# Editing a nanobody against a Microbacterium DUF86 protein

Target, a DUF86 domain-containing protein from an unclassified Microbacterium: MTRAPRDRLLDMLASCDAIADHINRDDTDEGILFDALRMRLLEIGEAAKDLPTGLTDTEPEIPWSMIIRTRDRLAHHYFDTTHAIVFEAAHHEVPVLAQAVHRMLAVLDEA

Starting nanobody: QVQLVESGGGLVQPGRSLRLSCAASGYDISFAYAAWYRQAPGKQRELVASIDGFGDTDYADSVKGRFTISRDNGKNTVYLQMNSLKPEDTAVYYCNVAFGRYWGQGTQVTVSS

The predicted pose of the binder on its target:
Amino acid sequence: MTRAPRDRLLDMLASCDAIADHINRDDTDEGILFDALRMRLLEIGEAAKDLPTGLTDTEPEIPWSMIIRTRDRLAHHYFDTTHAIVFEAAHHEVPVLAQAVHRMLAVLDEA
Amino acid sequence: QVQLVESGGGLVQPGRSLRLSCAASGYDISFAYAAWYRQAPGKQRELVASIDGFGDTDYADSVKGRFTISRDNGKNTVYLQMNSLKPEDTAVYYCNVAFGRYWGQGTQVTVSS
């Protein structure tokens, strides 16, 4: 069963929203927080696979090829660097991606 | 306030080299996604090269083997080394950080006889 592009975008947005919720909690152990953020980024990468080029071309400033390869990127690097990258992405890059996903959903709804 | 300032553009002959710099202030780019885009007159802005927080890079096919993106986190700066320049590389080059959250104002590169 092939997941529809809209469902993939909704999965991505749910993970982006979960990241925003995780970083706004002040009662979470940092190790648990890191694991949760890492998992959400992996989910975003998986959901972005097989998005049609017609949709991703509407947001050309989002690095779709890097997002799609998130599992490989996180698996192949030293732990301390991965920690810093995950927190950077959660705070600074994921909010931009979420806004792009909202615009892409609007494109689909208008079609 | 975050600023990205590009420099290093200019007029050069085909086959020559230029090095572009993008100096960031107000934001530590050490672990951020960074990219160079370019826009020629009458054309859409296109991705030229990118580097993620891990240091992993990607390049447009048209520049692969000729251009190299790098970063110096001690100087909070991203570079684009542009070798074997061709007339079709003529464009305004823009630095972009954090998935398009921050953009520089651009630097002109002109490759002409």

The mostly helical target site includes nonpolar Ile62, Pro63, Ile67 and Val96, acidic Glu61, Glu88 and Glu93, and Arg73 and His92. Numbering is sequential along each chain, without antibody conventions.

All structures are computed, and every binding outcome is a prediction from the modelled interface. Each mutant is made from and compared with the parent sequence, the best nanobody so far.

## Asn31

Q: What does asparagine in place of Phe31 do?

A: The modelled interaction holds steady. Both CDR1 side chains lie against target Ala84, Ile85 and Glu88, so the ring seems dispensable.

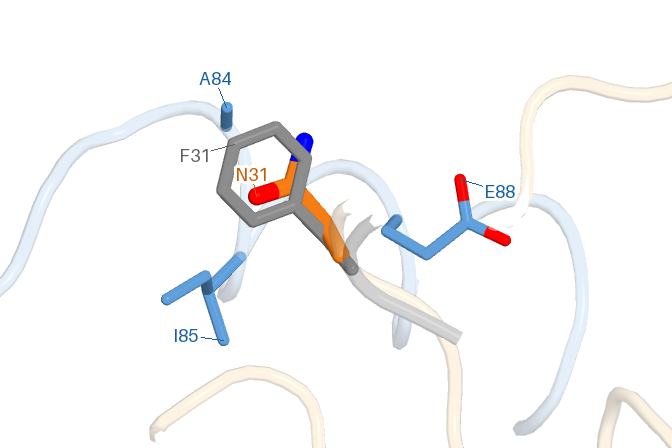
Asparagine (orange) in place of Phe31 (gray), with target Ala84, Ile85 and Glu88 (blue). These views use one predicted model apiece and draw its polar contacts as dashes; only those that persist from model to model count as bonds in the text.

## Thr98

Q: How does threonine in place of Ala98 fare?

A: Predicted strength is about the same. This CDR3 residue now meets target His92 and Glu93 more fully, but other contacts lapse, including binder Arg101's hydrogen bond to the His92 backbone.

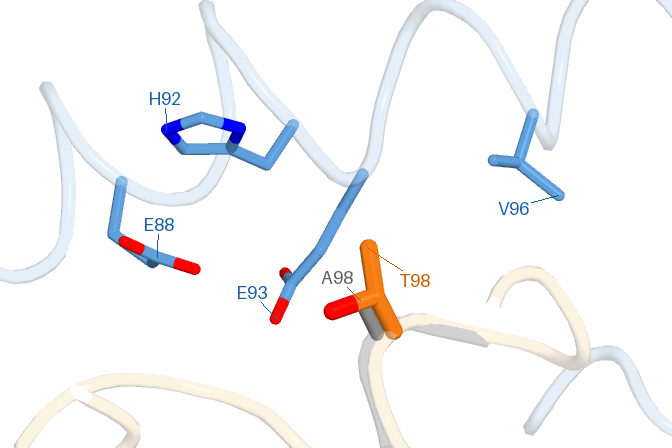
Threonine in place of Ala98, with target His92 and Glu93.

## Leu31, Tyr32 and Phe50

Q: What about leucine in place of Phe31, tyrosine in place of Ala32 and phenylalanine in place of Ser50?

A: The modelled interaction gets weaker. Binder Phe50 reaches target Met66, but Leu31 only grazes target Ile85, and binder Tyr27 loses its contacts. No single edit can be blamed.

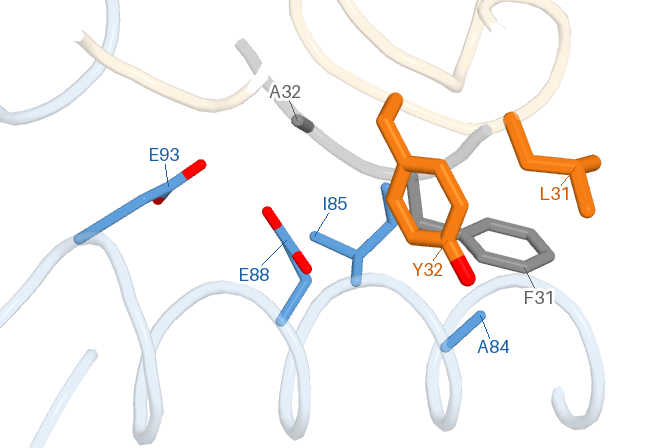
Leucine and tyrosine in place of Phe31 and Ala32, with target Ile85 and Glu88.

## Gln27, Thr50 and Phe51

Q: What follows from glutamine in place of Tyr27, threonine in place of Ser50 and phenylalanine in place of Ile51?

A: Predicted binding weakens. In CDR1, position 27 trades a hydrogen bond to target Glu88 and packing against His92 for a hydrogen bond to His92. Neither CDR2 position contacts the target steadily, though indirect effects are possible.

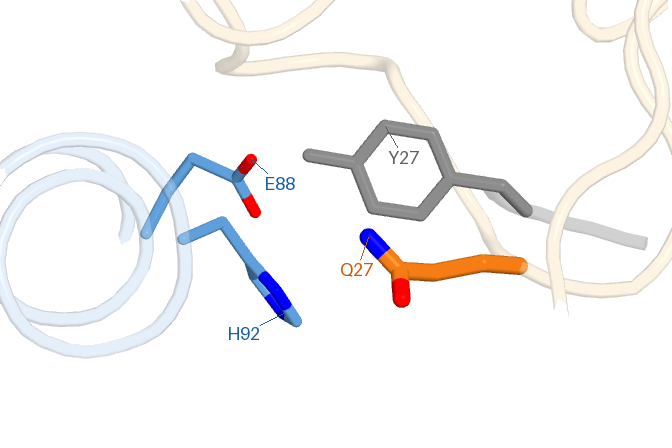
Glutamine in place of Tyr27, with target Glu88 and His92.

## Pro53, Gly98 and Leu99

Q: How do proline in place of Gly53, glycine in place of Ala98 and leucine in place of Phe99 fare?

A: Together they weaken the modelled interaction. Pro53 settles against target Ile85 and Gly98 remains peripheral, while binder Leu99 and Phe54 cover less of the target than before.

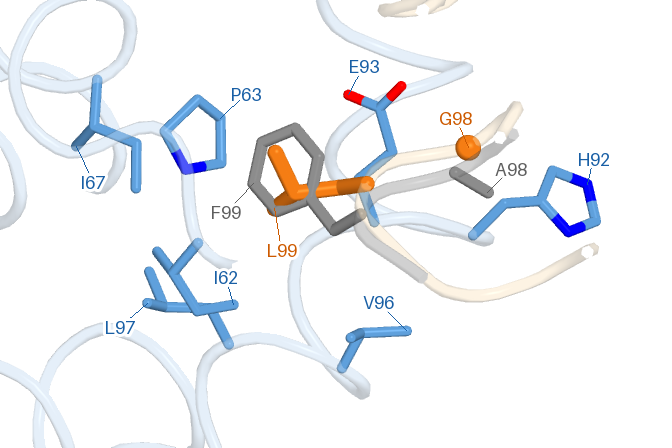
Leucine and glycine in place of Phe99 and Ala98, with target Pro63 and Glu93.

## Leu99

Q: What does leucine in place of Phe99 do alone?

A: The modelled interaction gets weaker. Leucine keeps target Pro63 and Glu93 but loses Ile62, Ile67 and Val96. In this parent sequence, CDR3 apparently needs the broad ring to cover that nonpolar patch.

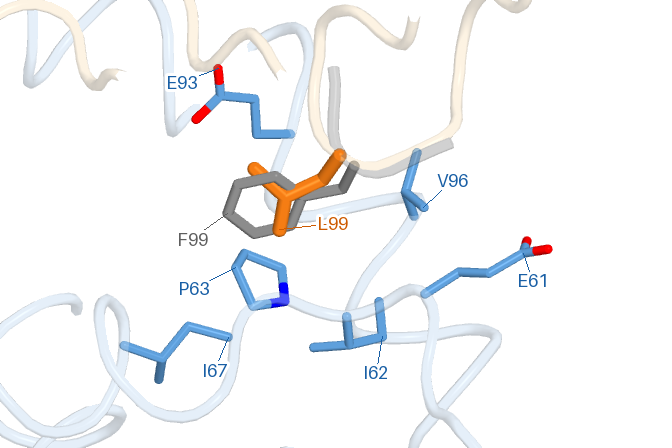
Leucine in place of Phe99, with target Ile62, Ile67 and Val96.

## Ser31, Tyr32 and Leu99

Q: What about serine in place of Phe31, tyrosine in place of Ala32 and leucine in place of Phe99?

A: Predicted binding is far weaker. The nanobody cannot be placed reliably, leaving no contacts to interpret. Removing rings from CDR1 and CDR3 together may contribute.

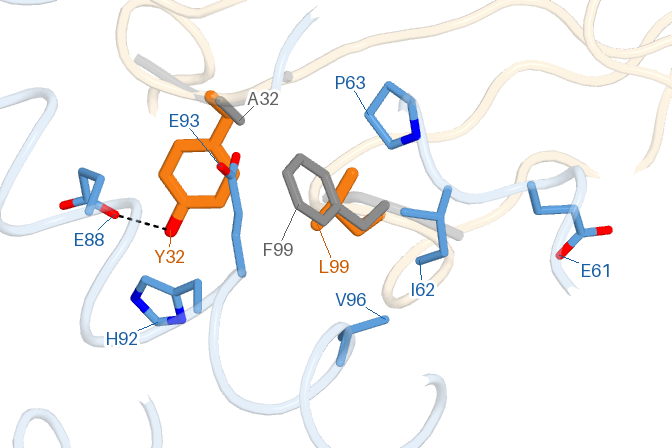
Leucine and tyrosine in place of Phe99 and Ala32, with target Pro63 and Glu88.

## Gly32, Gly54 and Gly56

Q: What happens with glycine in place of Ala32, Phe54 and Asp56?

A: Modelled strength hardly changes. Phe54's broad packing, including target Leu74, Thr81 and Thr82, largely disappears, and binder Asp52 loses its salt bridge to target Arg73. Binder Phe31 gains target Thr81, but the contacts do not explain such tolerance.

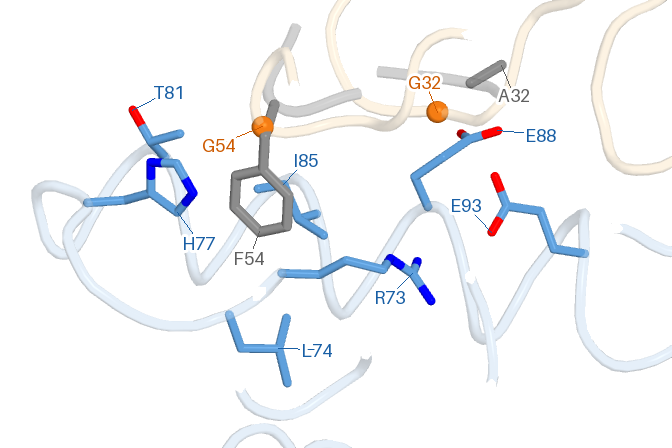
Glycine in place of Phe54 and Ala32, with target Arg73, Ile85 and Glu88.

## Lys99

Q: How does lysine in place of Phe99 fare?

A: The modelled interaction becomes far weaker, and no dependable binding arrangement emerges. Burying a charge in the nonpolar patch is probably costly, even with target Glu93 nearby.

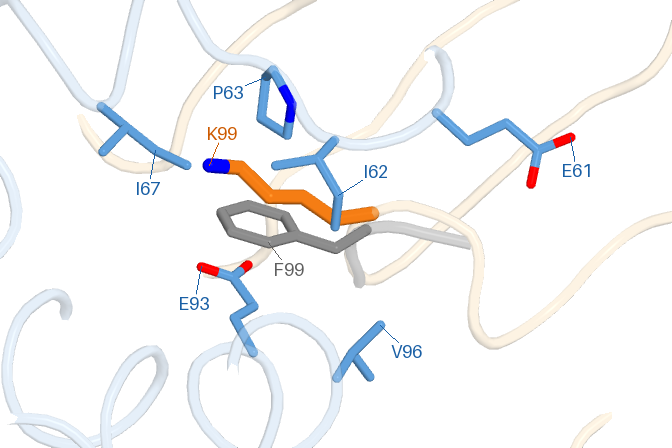
Lysine in place of Phe99, overlaid on the earlier pose, with target Ile62 and Glu93.

## Arg32, Glu52 and Leu98

Q: What comes of arginine in place of Ala32, glutamate in place of Asp52 and leucine in place of Ala98?

A: A far weaker interaction is predicted. The nanobody sits differently: Arg32 forms a salt bridge with target Asp29, Leu98 meets target Glu30, Phe34 and His83, and position 52 loses target Arg73. The longer side chains may not fit the original arrangement.

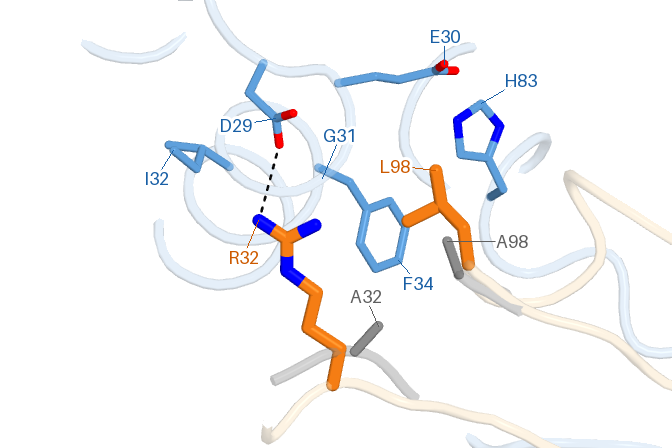
Leucine and arginine in place of Ala98 and Ala32, with the old binder overlaid on the new pose near target Asp29 and Phe34.

## Gly56

Q: What does glycine in place of Asp56 do alone?

A: It leaves modelled strength about level. The lost hydrogen bond from CDR2 to target His77 seems to contribute little.

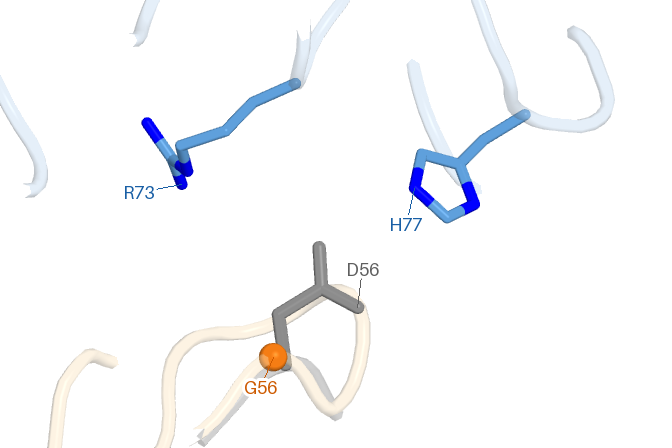
Glycine in place of Asp56, with target Arg73 and His77.

## Phe33, Tyr54 and Leu56

Q: What about phenylalanine in place of Tyr33, tyrosine in place of Phe54 and leucine in place of Asp56?

A: The prediction barely moves. Phe33 preserves the old contacts. Tyr54 adds hydrogen bonds to target Thr82 and the Arg73 backbone, but neither it nor Leu56 retains target His77.

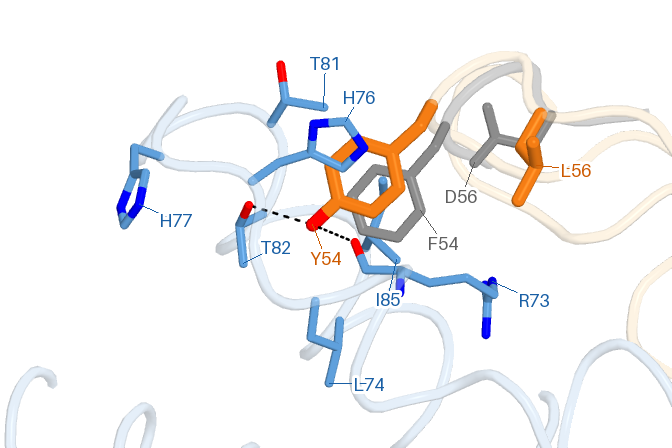
Tyrosine and leucine in place of Phe54 and Asp56, with target Arg73, His77 and Thr82.

## Phe98

Q: How does phenylalanine in place of Ala98 fare?

A: The modelled interaction gets stronger, and this mutant replaces the start as the parent sequence. The ring rests against target His92 and Glu93, which alanine only brushes, and binder Tyr27 gains a hydrogen bond to His92. Threonine reaches the same pair without benefit, so the ring's larger surface may matter.

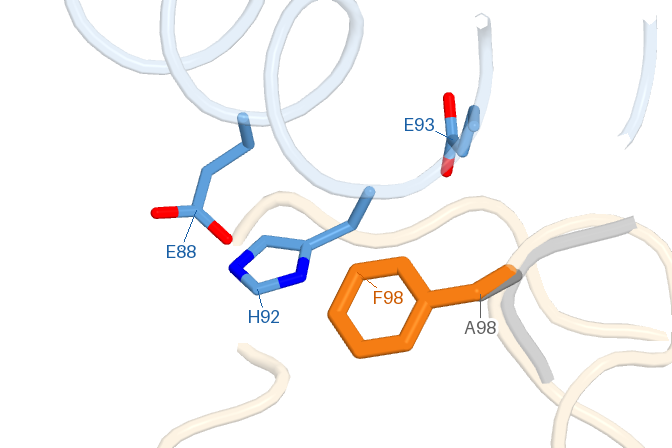
Phenylalanine in place of Ala98, with target His92 and Glu93.

## Asn31, Ala33 and Leu99

Q: What happens with asparagine in place of Phe31, alanine in place of Tyr33 and leucine in place of Phe99?

A: Predicted strength stays similar, and the edits are not kept. Asn31 preserves its contacts, Ala33 loses target Pro63, and Leu99 loses target Ile62 and Ile67. Binder Phe98, or binder Leu47's new contact with target Pro63, may cushion these losses.

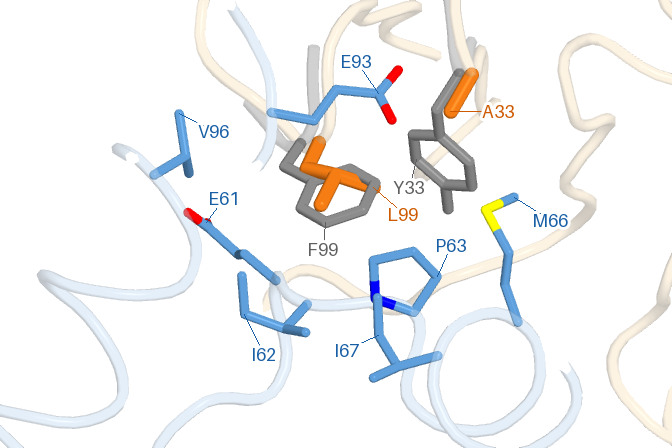
Leucine and alanine in place of Phe99 and Tyr33, with target Pro63 and Met66.

## Ile33

Q: What does isoleucine in place of Tyr33 do?

A: It strengthens the modelled interaction and joins the parent sequence. This CDR1 residue shifts its packing from target Pro63 and Met66 to Glu93, keeping its backbone hydrogen bond there. Binder Phe98 trades target Glu93 for Glu88, and binder Phe99 gains target Leu97. The compact, branched side chain may let these rings settle better.

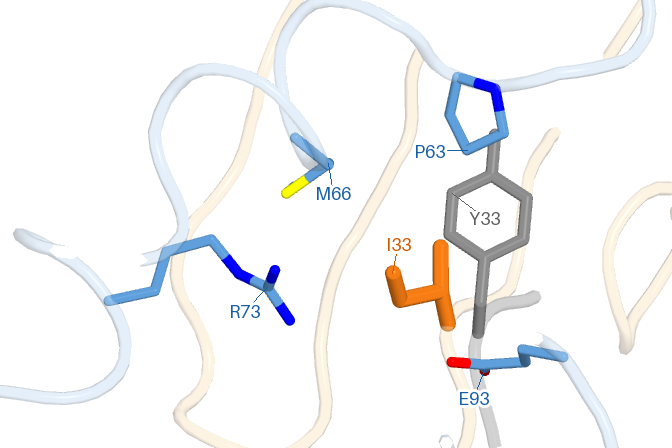
Isoleucine in place of Tyr33, with target Pro63, Met66 and Glu93.

## Ser32

Q: What about serine in place of Ala32?

A: Modelled strength is essentially unchanged, so the parent sequence stands. Serine turns a faint contact with target Glu88 into a hydrogen bond, perhaps offset by binder Phe98 losing that glutamate.

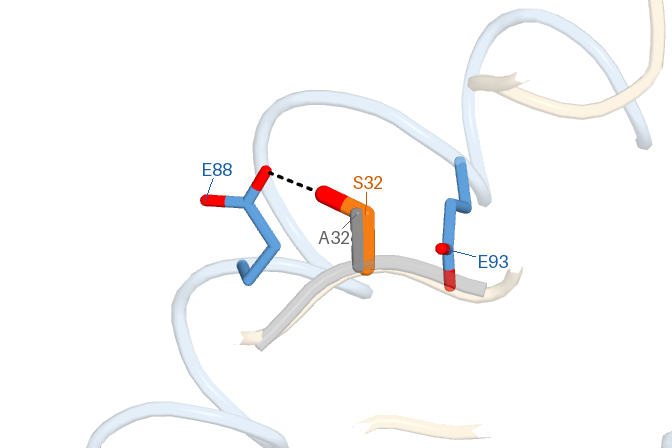
Serine in place of Ala32, with target Glu88 and Glu93.

## Ser32, Ala99 and Gly101

Q: How do serine in place of Ala32, alanine in place of Phe99 and glycine in place of Arg101 fare?

A: The modelled interaction gets stronger, and all three are kept. CDR3 rearranges: Phe98 takes over target Ile62 and Pro63, Ala99 moves to target His92, and Gly101 only skims target Val96. Binder Ser32 hydrogen-bonds to target Glu93. One ring appears to stand in for the other, though no edit alone earns the credit.

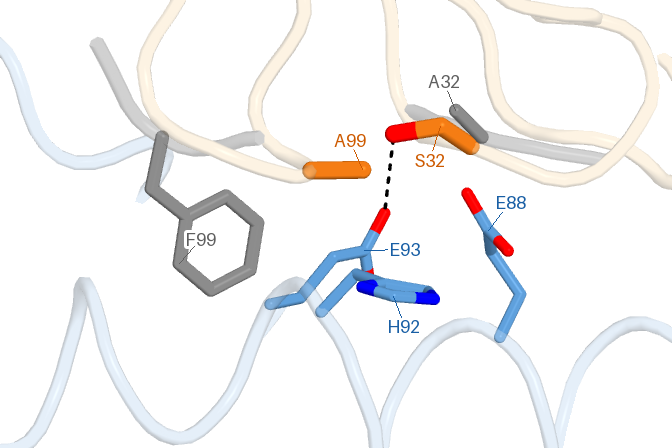
Alanine and serine in place of Phe99 and Ala32, with the old binder overlaid on the new pose near target His92 and Glu93.

## Ser32, Ile33, Phe98, Ala99 and Gly101 together

The best design carries these five edits and is predicted to bind far more strongly than the start: QVQLVESGGGLVQPGRSLRLSCAASGYDISFSIAAWYRQAPGKQRELVASIDGFGDTDYADSVKGRFTISRDNGKNTVYLQMNSLKPEDTAVYYCNVFAGGYWGQGTQVTVSS

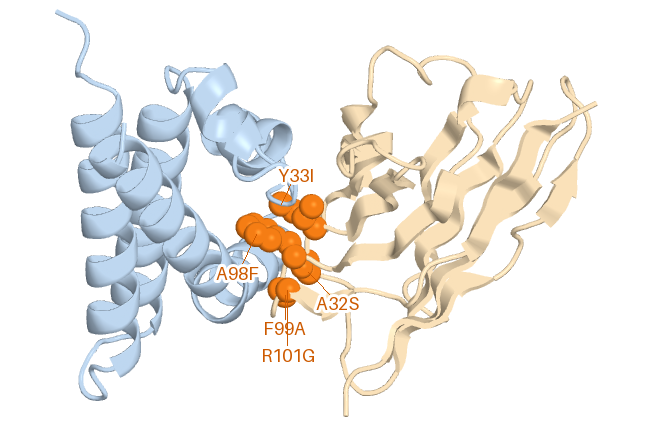
The final complex, with the target pale blue, the binder pale orange and changed side chains as orange spheres.

Q: What does this target want from a binder?

A: The predictions favor a CDR3 aromatic ring on target Ile62, Pro63, Ile67 and Val96. Here binder Phe98 supplies it, followed by small residues, with Gly100 making a backbone-to-backbone hydrogen bond to target His92. In CDR1 they favor branched, nonpolar Ile33, with hydroxyl-bearing Tyr27 and Ser32 bonding to target Glu88 and Glu93, respectively.

Binder Arg45, Asp52 and Asp58 complement the charges of target Glu61, Arg73 and Arg69, though their individual worth is untested. Binder positions 31, 54 and 56 appear more tolerant.

The predictions disfavor putting lysine on the nonpolar patch or shrinking its ring with no other to take over. Bulky residues at binder position 32 and replacement of Tyr27 also look risky, although that evidence comes only from combined edits.